The target is coiled-coil-helix-coiled-coil-helix domain-containing protein 7.

Target sequence: MSRIRRMRDLDSNPCLEETDASTKCMDENQYQKDLCTSYFIKYKNCRKFWNGIMITRRREGTVPYMPAAEERKQILESLESLPY

Starting minibinder sequence: MSKEEKELKKVGKKLLKIIKKVGKAKGLTEKQKNFVNFLIDFIKEEVKEPVDPEAMVKVMKEIVKTLEKIKDPKERLKKLYEAPDELELIFFAQ

This is the structural model for those sequences.
Amino acid sequence: MSRIRRMRDLDSNPCLEETDASTKCMDENQYQKDLCTSYFIKYKNCRKFWNGIMITRRREGTVPYMPAAEERKQILESLESLPY
Amino acid sequence: MSKEEKELKKVGKKLLKIIKKVGKAKGLTEKQKNFVNFLIDFIKEEVKEPVDPEAMVKVMKEIVKTLEKIKDPKERLKKLYEAPDELELIFFAQ
Repeated sequence: MSRIRRMRDLDSNPCLEETDASTKCMDENQYQKDLCTSYFIKYKNCRKFWNGIMITRRREGTVPYMPAAEERKQILESLESLPY
Repeated sequence: MSKEEKELKKVGKKLLKIIKKVGKAKGLTEKQKNFVNFLIDFIKEEVKEPVDPEAMVKVMKEIVKTLEKIKDPKERLKKLYEAPDELELIFFAQ
């Protein structure tokens, strides 16, 4: 049995909720991707958004490169609209 | 194309070959066939437009290493399907 606890850690996985929602939809629908399209769109947009933030912070030397959960909440609250 | 994107294409082709062989196994359920097709589509999308190619290369290499230790296609499928940590690696390559 293999576990990777850091993938389930909110501080290191900004899209945990979106992944769980997508996986639940797929498991419930016989892995028929077309029935879960909106979940995958939200998941993909989440990944793109936070990866962009991380790449920018890496270039600037701002650590941690991936903002922790509290800072991510503040970043999202500062936006005019939700990015995902 | 960056060096990381070229490496991703290489490891992605290797992983796709393995996954396609899993899909050829006899007696797969409809859910198992859909799961295999989902993995194929996901890998193709990540190779074409990677969010983080360097991280995805590391993830795909680990999956290939894991699956190469298993010869039976149905056991490979069981490992992929019933090992959520590996699935999360596919979804969350960072």

All structures here are computed rather than measured, so every effect on binding is a prediction.

## Asparagine at 52

Does the variant with asparagine in place of Asp52 bind less well than the starting design, our first baseline? No, it is predicted to bind far better. Asp52, in a binder loop, only grazes the target's Asn51 and Met54, whereas asparagine forms a hydrogen bond with that same Asn51. An amide can donate hydrogen bonds as well as accept them, which may make it the better partner. The binder's Lys31, Phe42 and Val51 also gain contacts, and this variant becomes the baseline.

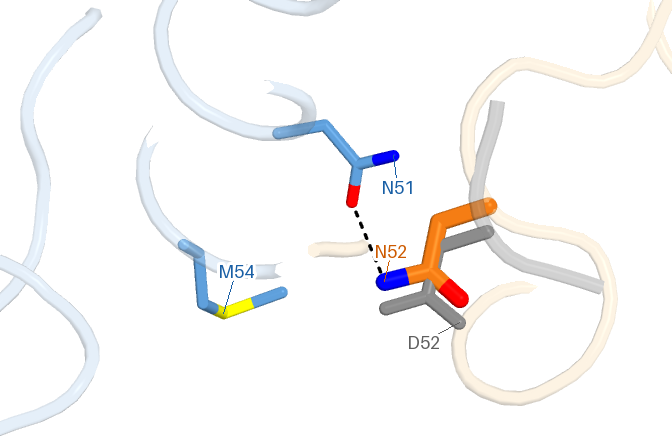
Asparagine in place of Asp52 near the target's Asn51 and Met54, with the old side chain gray, the new one orange and target residues blue. In every panel, a dashed line is a polar contact in that particular model; the description keeps to bonds found in a majority of the models.

## Isoleucine at 85

Is isoleucine in place of Asp85 expected to increase affinity? No, a decrease is expected. This residue in the binder's fourth helix trades contact with the target's Ile4 for Leu16. Isoleucine against leucine is a reasonable nonpolar pairing, but the binder shifts, and its Val51 leaves the target's Lys44 and Arg47. The rearrangement may cost more than the new contact earns.

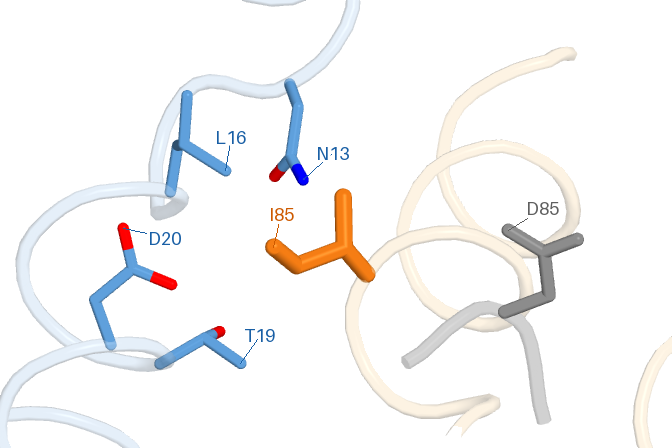
Isoleucine in place of Asp85, with the target's Asn13, Leu16, Thr19 and Asp20.

## Glutamate at 51

What does glutamate in place of Val51 do to target engagement? The prediction is much weaker engagement. In the baseline, this loop valine nestles against the target's Lys44, Arg47, Lys48 and Asn51, and its backbone hydrogen-bonds to that asparagine. So much positive charge might seem to invite an acid, yet the variant cannot be placed reliably on the target. Perhaps the site favors a compact group against the hydrocarbon stems of those side chains.

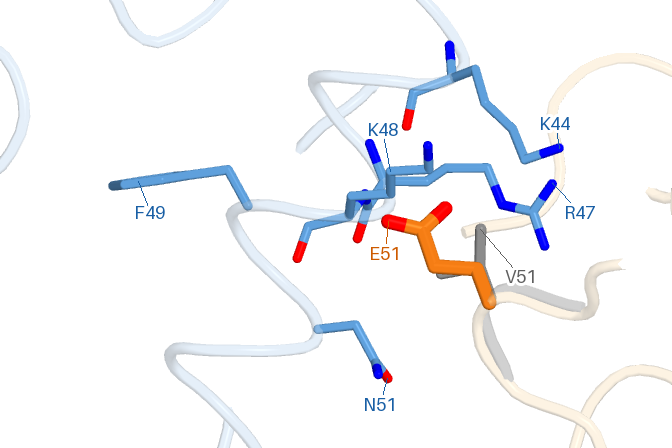
Glutamate in place of Val51, overlaid on the baseline pose near the target's Lys44, Arg47, Lys48 and Asn51.

## Asparagine at 45

With asparagine in place of Glu45, would the binder hold the target more firmly? No, far less firmly, according to the prediction. Glu45, on the binder's second helix, forms a salt bridge with the target's Lys44. The shorter, neutral asparagine rests against Lys44 and neighboring Tyr43 but cannot pair charges, and the binder moves. The salt bridge probably helps hold this helix in position.

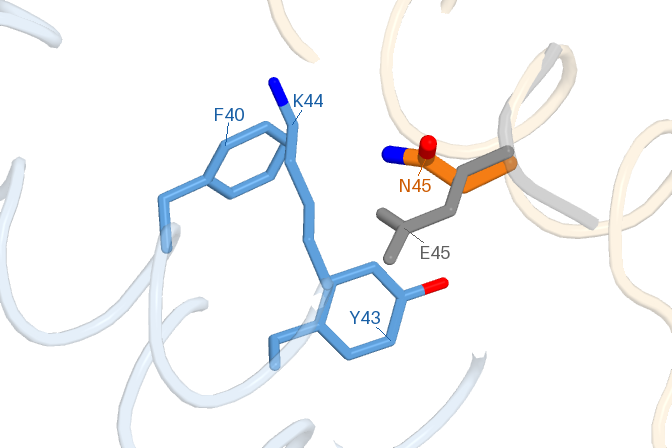
Asparagine in place of Glu45, with the target's Phe40, Tyr43 and Lys44.

## Methionine at 31, glutamate at 91

Can methionine in place of Lys31, together with glutamate in place of Phe91, be regarded as beneficial? No, the pair is predicted to make little difference, and the baseline stands. On the second helix, methionine keeps lysine's contacts with the target's Gln30 and Tyr31 but lacks its hydrogen bond to the Asp27 backbone.

On the fourth helix, Phe91 lies against the target's Thr19, Thr23, Phe40 and Tyr43. In a shifted pose, glutamate instead makes a salt bridge with the target's Arg47 and a hydrogen bond with Asn51. Gains may offset losses, though the two effects cannot be separated.

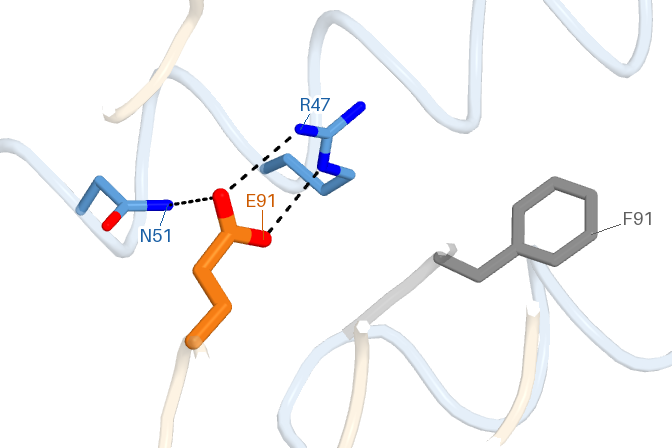
Glutamate in place of Phe91, with the target's Arg47 and Asn51.

## Isoleucine at 89, methionine at 92

Does the variant with isoleucine in place of Leu89 and methionine in place of Phe92 bind less well than the baseline? Yes, weaker binding is predicted. Both sit on the fourth helix. Isoleucine keeps leucine's contact with the target's Met7 but loses Arg3. Phe92 presses against the target's Met7, Asn13, Leu16 and Thr19, while methionine only skims the surface. Poorer packing is a plausible cause, and either substitution could be responsible.

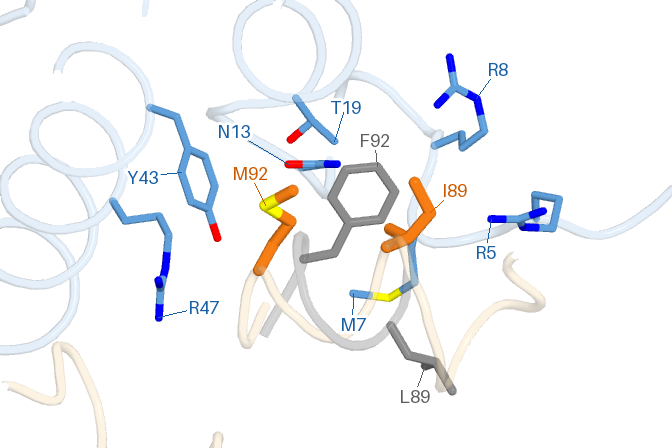
Isoleucine in place of Leu89 and methionine in place of Phe92, with target residues including Met7, Asn13, Thr19 and Tyr43.

## Tryptophan at 31

Should we expect tryptophan in place of Lys31 to raise affinity? No, we should expect it to fall. The ring still lies against the target's Gln30 and Tyr31, but the hydrogen bond to the Asp27 backbone is gone. That loss may matter, although the methionine variant lacks the same bond and holds level. Either its second substitution compensates, or tryptophan's bulk carries a cost of its own.

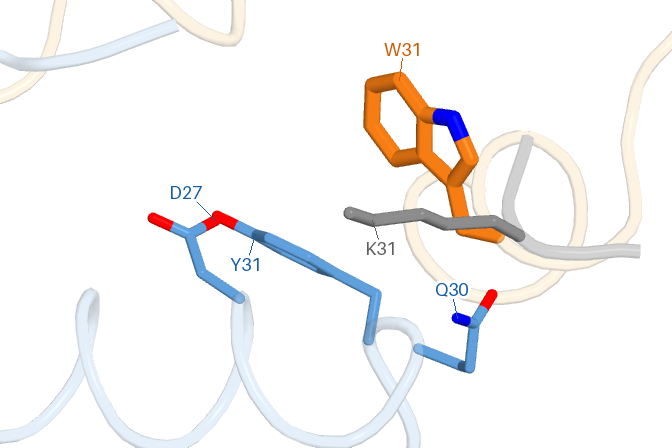
Tryptophan in place of Lys31, with the target's Asp27, Gln30 and Tyr31.

## Phenylalanine at 90

What would you predict for phenylalanine in place of Ile90? Computed engagement stays about the same, so isoleucine is kept. Either side chain at this fourth-helix position merely brushes the target's Tyr43. A larger nonpolar group presumably adds little when it has almost nothing to lean on.

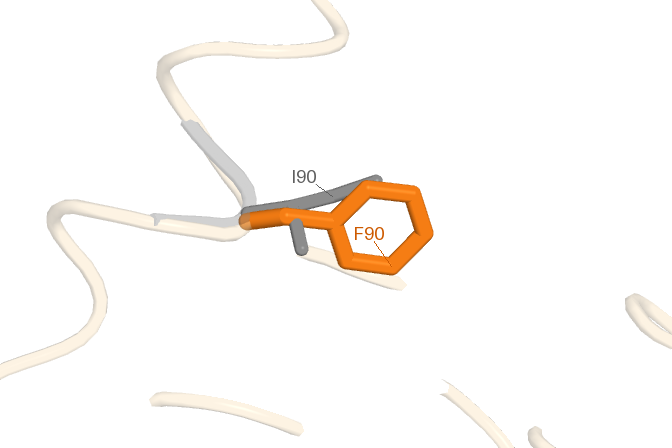
Phenylalanine in place of the binder's Ile90, with no target residue drawn.

## Arginine at 31, glutamine at 88

Would arginine in place of Lys31 and glutamine in place of Glu88 give a firmer hold? No, the modeled hold is about as firm as before, and neither is carried forward. Arginine keeps the hydrogen bond to the target's Asp27 backbone and adds a salt bridge to its side chain.

Glu88, on the fourth helix, pairs with the target's Arg8 but sits near the like charge of Asp20. Glutamine gives up both attraction and repulsion, and hydrogen-bonds to the target's Asn13, Thr19 and Tyr43. The binder also shifts and sheds contacts elsewhere, which may cancel these gains.

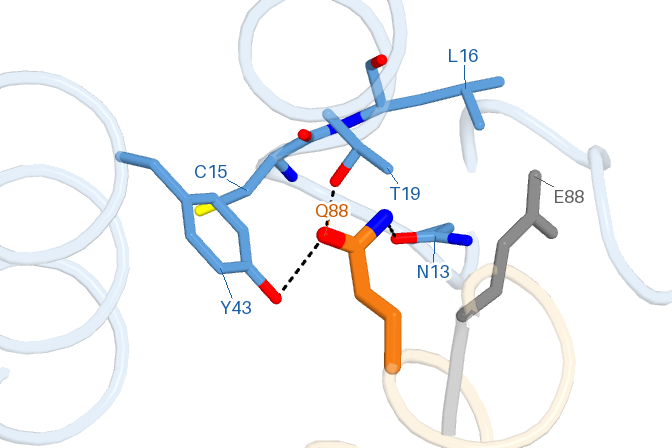
Glutamine in place of Glu88, with the target's Asn13, Cys15, Thr19 and Tyr43.

## Leucine at 42

Is leucine in place of Phe42 beneficial for engagement? No, it is predicted to be detrimental. Phe42 reaches from the second helix to the target's Tyr43, whereas leucine finds no lasting contact. Both are nonpolar, so the reach and flat face of the ring seem to be what count.

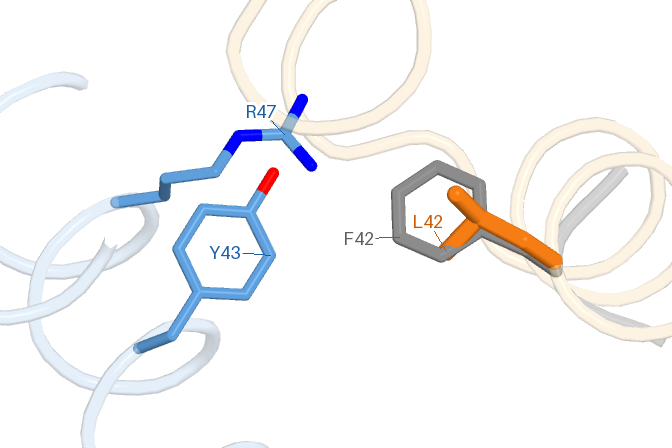
Leucine in place of Phe42, with the target's Tyr43 and Arg47.

## Tryptophan at 56, glutamine at 86

Does the variant with tryptophan in place of Met56 and glutamine in place of Glu86 bind less well? Yes, it is predicted to bind far less well. On the third helix, tryptophan settles against the target's Arg47, which methionine hardly reaches. On the fourth, glutamine loses glutamate's salt bridge to the target's Arg3 and finds no stable partner. The pose changes too. The lost charge, the added bulk or both could explain the drop.

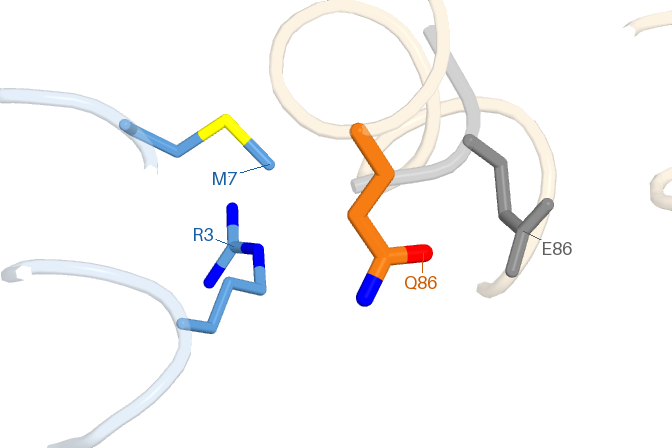
Glutamine in place of Glu86, with the target's Arg3 and Met7.

## Phenylalanine at 34, aspartate at 49

Are phenylalanine in place of Asn34 and aspartate in place of Glu49 expected to increase affinity? No, a large decrease is expected. Asn34, on the second helix, hydrogen-bonds to the backbone of the target's Gln30 and touches Tyr31, while the binder's Glu49, in a loop, scarcely meets the target's Lys44. No dependable bound arrangement emerges for the variant. A phenylalanine side chain cannot make that hydrogen bond, which is one possible cause, but neither substitution is tested alone.

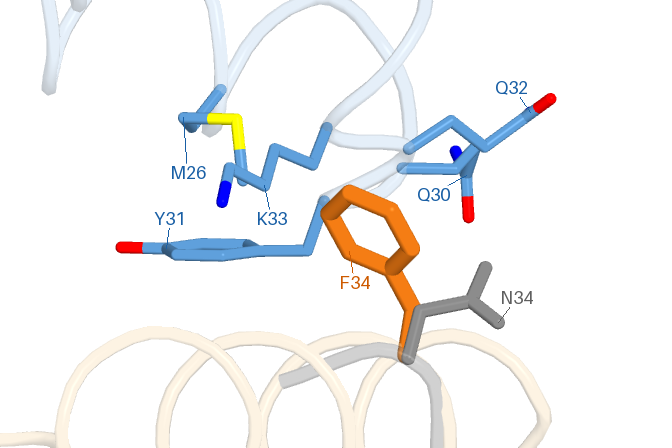
Phenylalanine in place of Asn34, overlaid on the baseline pose near the target's Met26, Gln30, Tyr31 and Lys33.

## Tyrosine at 46

What follows from tyrosine in place of Glu46? Much weaker engagement is predicted. From the second helix, Glu46 forms salt bridges with the target's Lys44 and Arg47. Tyrosine only leans on Arg47, and the binder moves, bringing its Ser2 and Glu5 to the target's Arg58. Those new contacts apparently cannot replace an acid facing this basic patch.

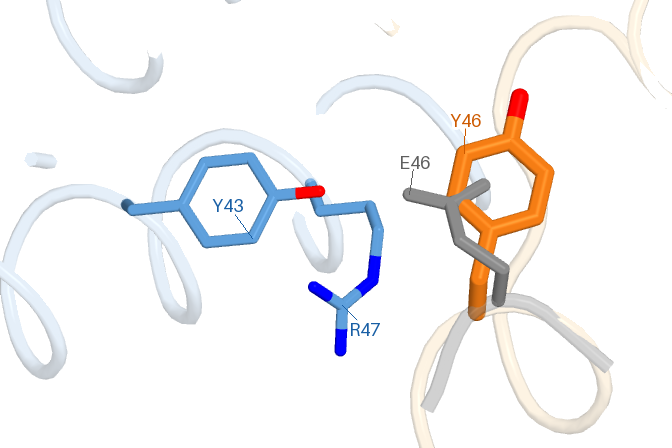
Tyrosine in place of Glu46, with the target's Tyr43 and Arg47.

## Glutamine at 51

With glutamine in place of Val51, would the binder grip more firmly? No, the predicted grip is far weaker. Valine's fit against the target's Lys44, Arg47, Lys48 and Asn51 gives way to an uncertain placement of the binder. Since glutamine is neutral, negative charge alone is unlikely to explain the earlier glutamate result.

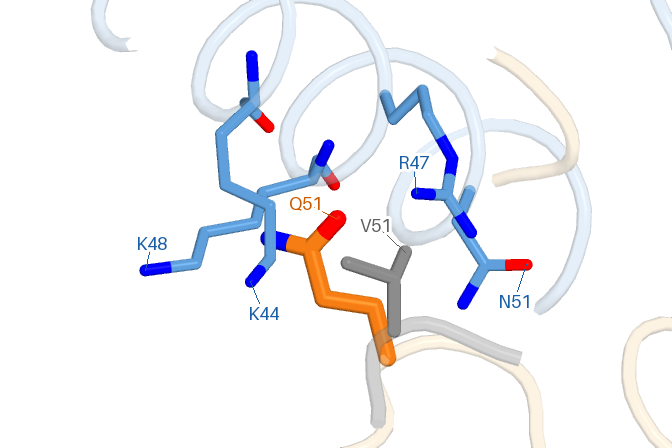
Glutamine in place of Val51, overlaid on the baseline pose near the target's Lys44, Arg47, Lys48 and Asn51.

## Leucine at 51

Can leucine in place of Val51 be counted as beneficial? No, it is predicted to be strongly detrimental. Again the binder has no trustworthy position on the target, so being nonpolar is not enough. Glutamate, glutamine and leucine are all longer than valine and lack its branch next to the backbone. Valine's shape may suit the site or steady the loop, though there are no reliable new contacts to tell us which.

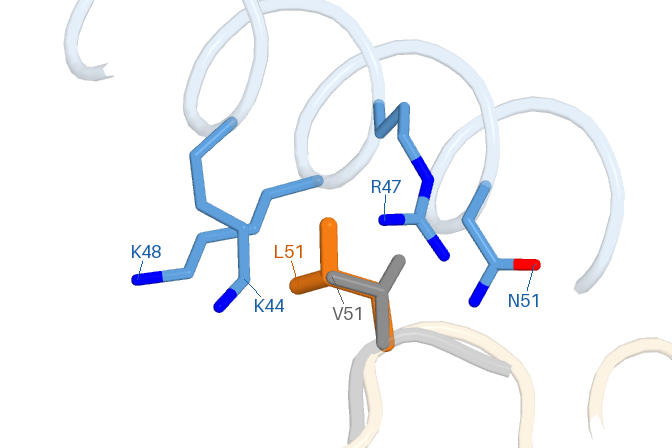
Leucine in place of Val51, overlaid on the baseline pose near the target's Lys44, Arg47, Lys48 and Asn51.

## Methionine at 38

Does the variant with methionine in place of Phe38 bind less well than the baseline? Yes, its computed binding is weaker. This second-helix ring spans the target's Met26, Tyr31, Lys33 and Phe40, of which methionine retains only Met26 and Tyr31. A slim, flexible chain probably covers this partly aromatic patch less fully.

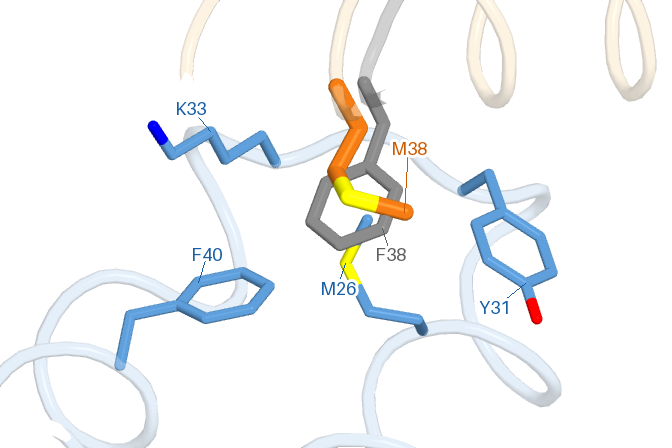
Methionine in place of Phe38, with the target's Met26, Tyr31, Lys33 and Phe40.

## Methionine at 88, glycine at 90

Should methionine in place of Glu88 and glycine in place of Ile90 increase affinity? Yes, a large increase is expected, and this variant becomes the baseline. Methionine gives up the salt bridge to the target's Arg8, escapes the repulsion from Asp20 and tucks against Thr19, Phe40 and Tyr43, with a backbone hydrogen bond to that tyrosine. Glycine, like the isoleucine it replaces, makes only glancing contact. The binder resettles, its Asp85 taking over the target's Arg8 and its Val51 keeping only the target's Asn51.

A nonpolar side chain plausibly suits these aromatic neighbors, especially as the variant with neutral glutamine at 88 brings no gain. Still, glycine may help the helix adjust, so the credit belongs to the pair.

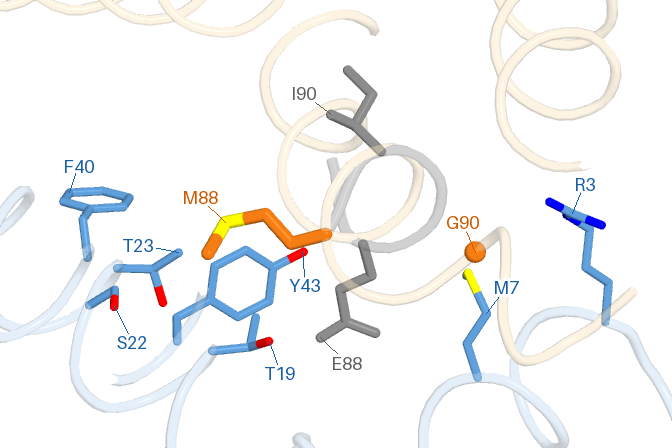
Methionine in place of Glu88 and glycine in place of Ile90, with target residues including Arg3, Met7, Thr19, Phe40 and Tyr43.

## Arginine at 89

What is the consequence of arginine in place of Leu89? Engagement is predicted to be much weaker, so leucine stays. In the new baseline, Leu89 fits against the target's Asn13, Leu16 and Thr19, and its backbone hydrogen-bonds to Asn13. Arginine instead forms a salt bridge with the target's Asp9 while approaching the positive Arg5. Lost packing and charge repulsion probably outweigh the new pairing.

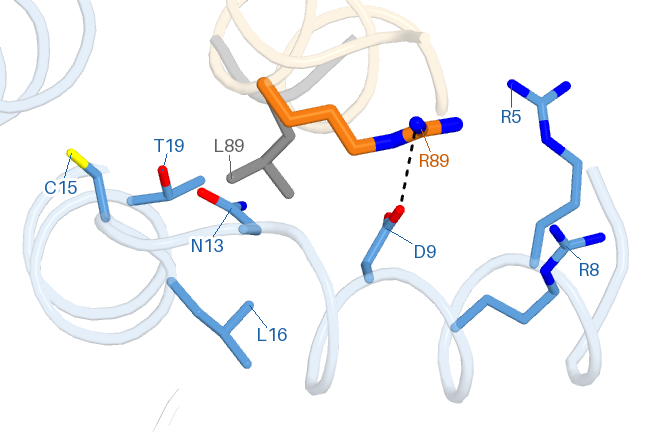
Arginine in place of Leu89, with target residues including Arg5, Asp9, Asn13, Leu16 and Thr19.

## What the predictions favor

The best design overall has asparagine in place of Asp52, methionine in place of Glu88 and glycine in place of Ile90, and it is predicted to bind far better than the start, with a confidently modeled interface.

Final sequence: MSKEEKELKKVGKKLLKIIKKVGKAKGLTEKQKNFVNFLIDFIKEEVKEPVNPEAMVKVMKEIVKTLEKIKDPKERLKKLYEAPDELMLGFFAQ

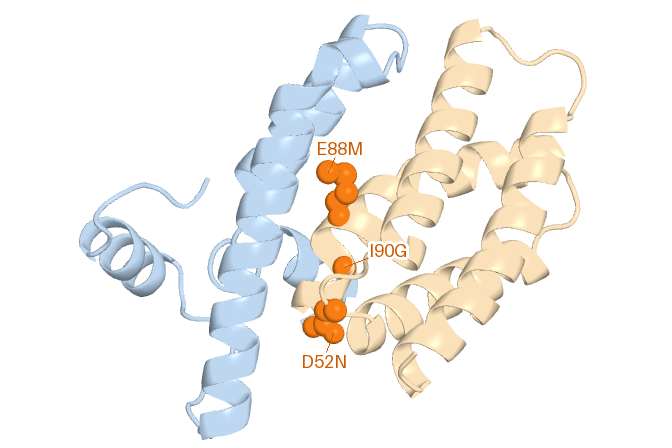
The whole final complex, with the target pale blue, the binder pale orange and the side chains that differ from the start as orange spheres.

On the binder's second helix, the predictions favor aromatic rings flanked by polar anchors. Phe38 covers the target's Met26, Tyr31 and Phe40, and the binder's Phe42 meets the target's Tyr43. At one end, the binder's Lys31 and Asn34 donate hydrogen bonds to the target's backbone. At the other, acids at 45 and 46 answer the target's Lys33, Lys44 and Arg47. In the loop, the preference is for compact valine at 51 and asparagine at 52, both beside the target's Asn51.

On the fourth helix, the favored design offers nonpolar side chains at 88, 89, 91 and 92, with Met88 supported only in combination with Gly90. Acids at 85 and 86 pair with the target's Arg8 and Arg3.

The predictions argue against lengthening the binder's Val51, neutralizing Glu45 or Glu46, trading the rings at 38 or 42 for nonaromatic chains, and placing tryptophan at 31, isoleucine at 85 or arginine at 89. They also favor judging each new contact against what it displaces, since even an added salt bridge can come with weaker predicted binding when close packing is lost.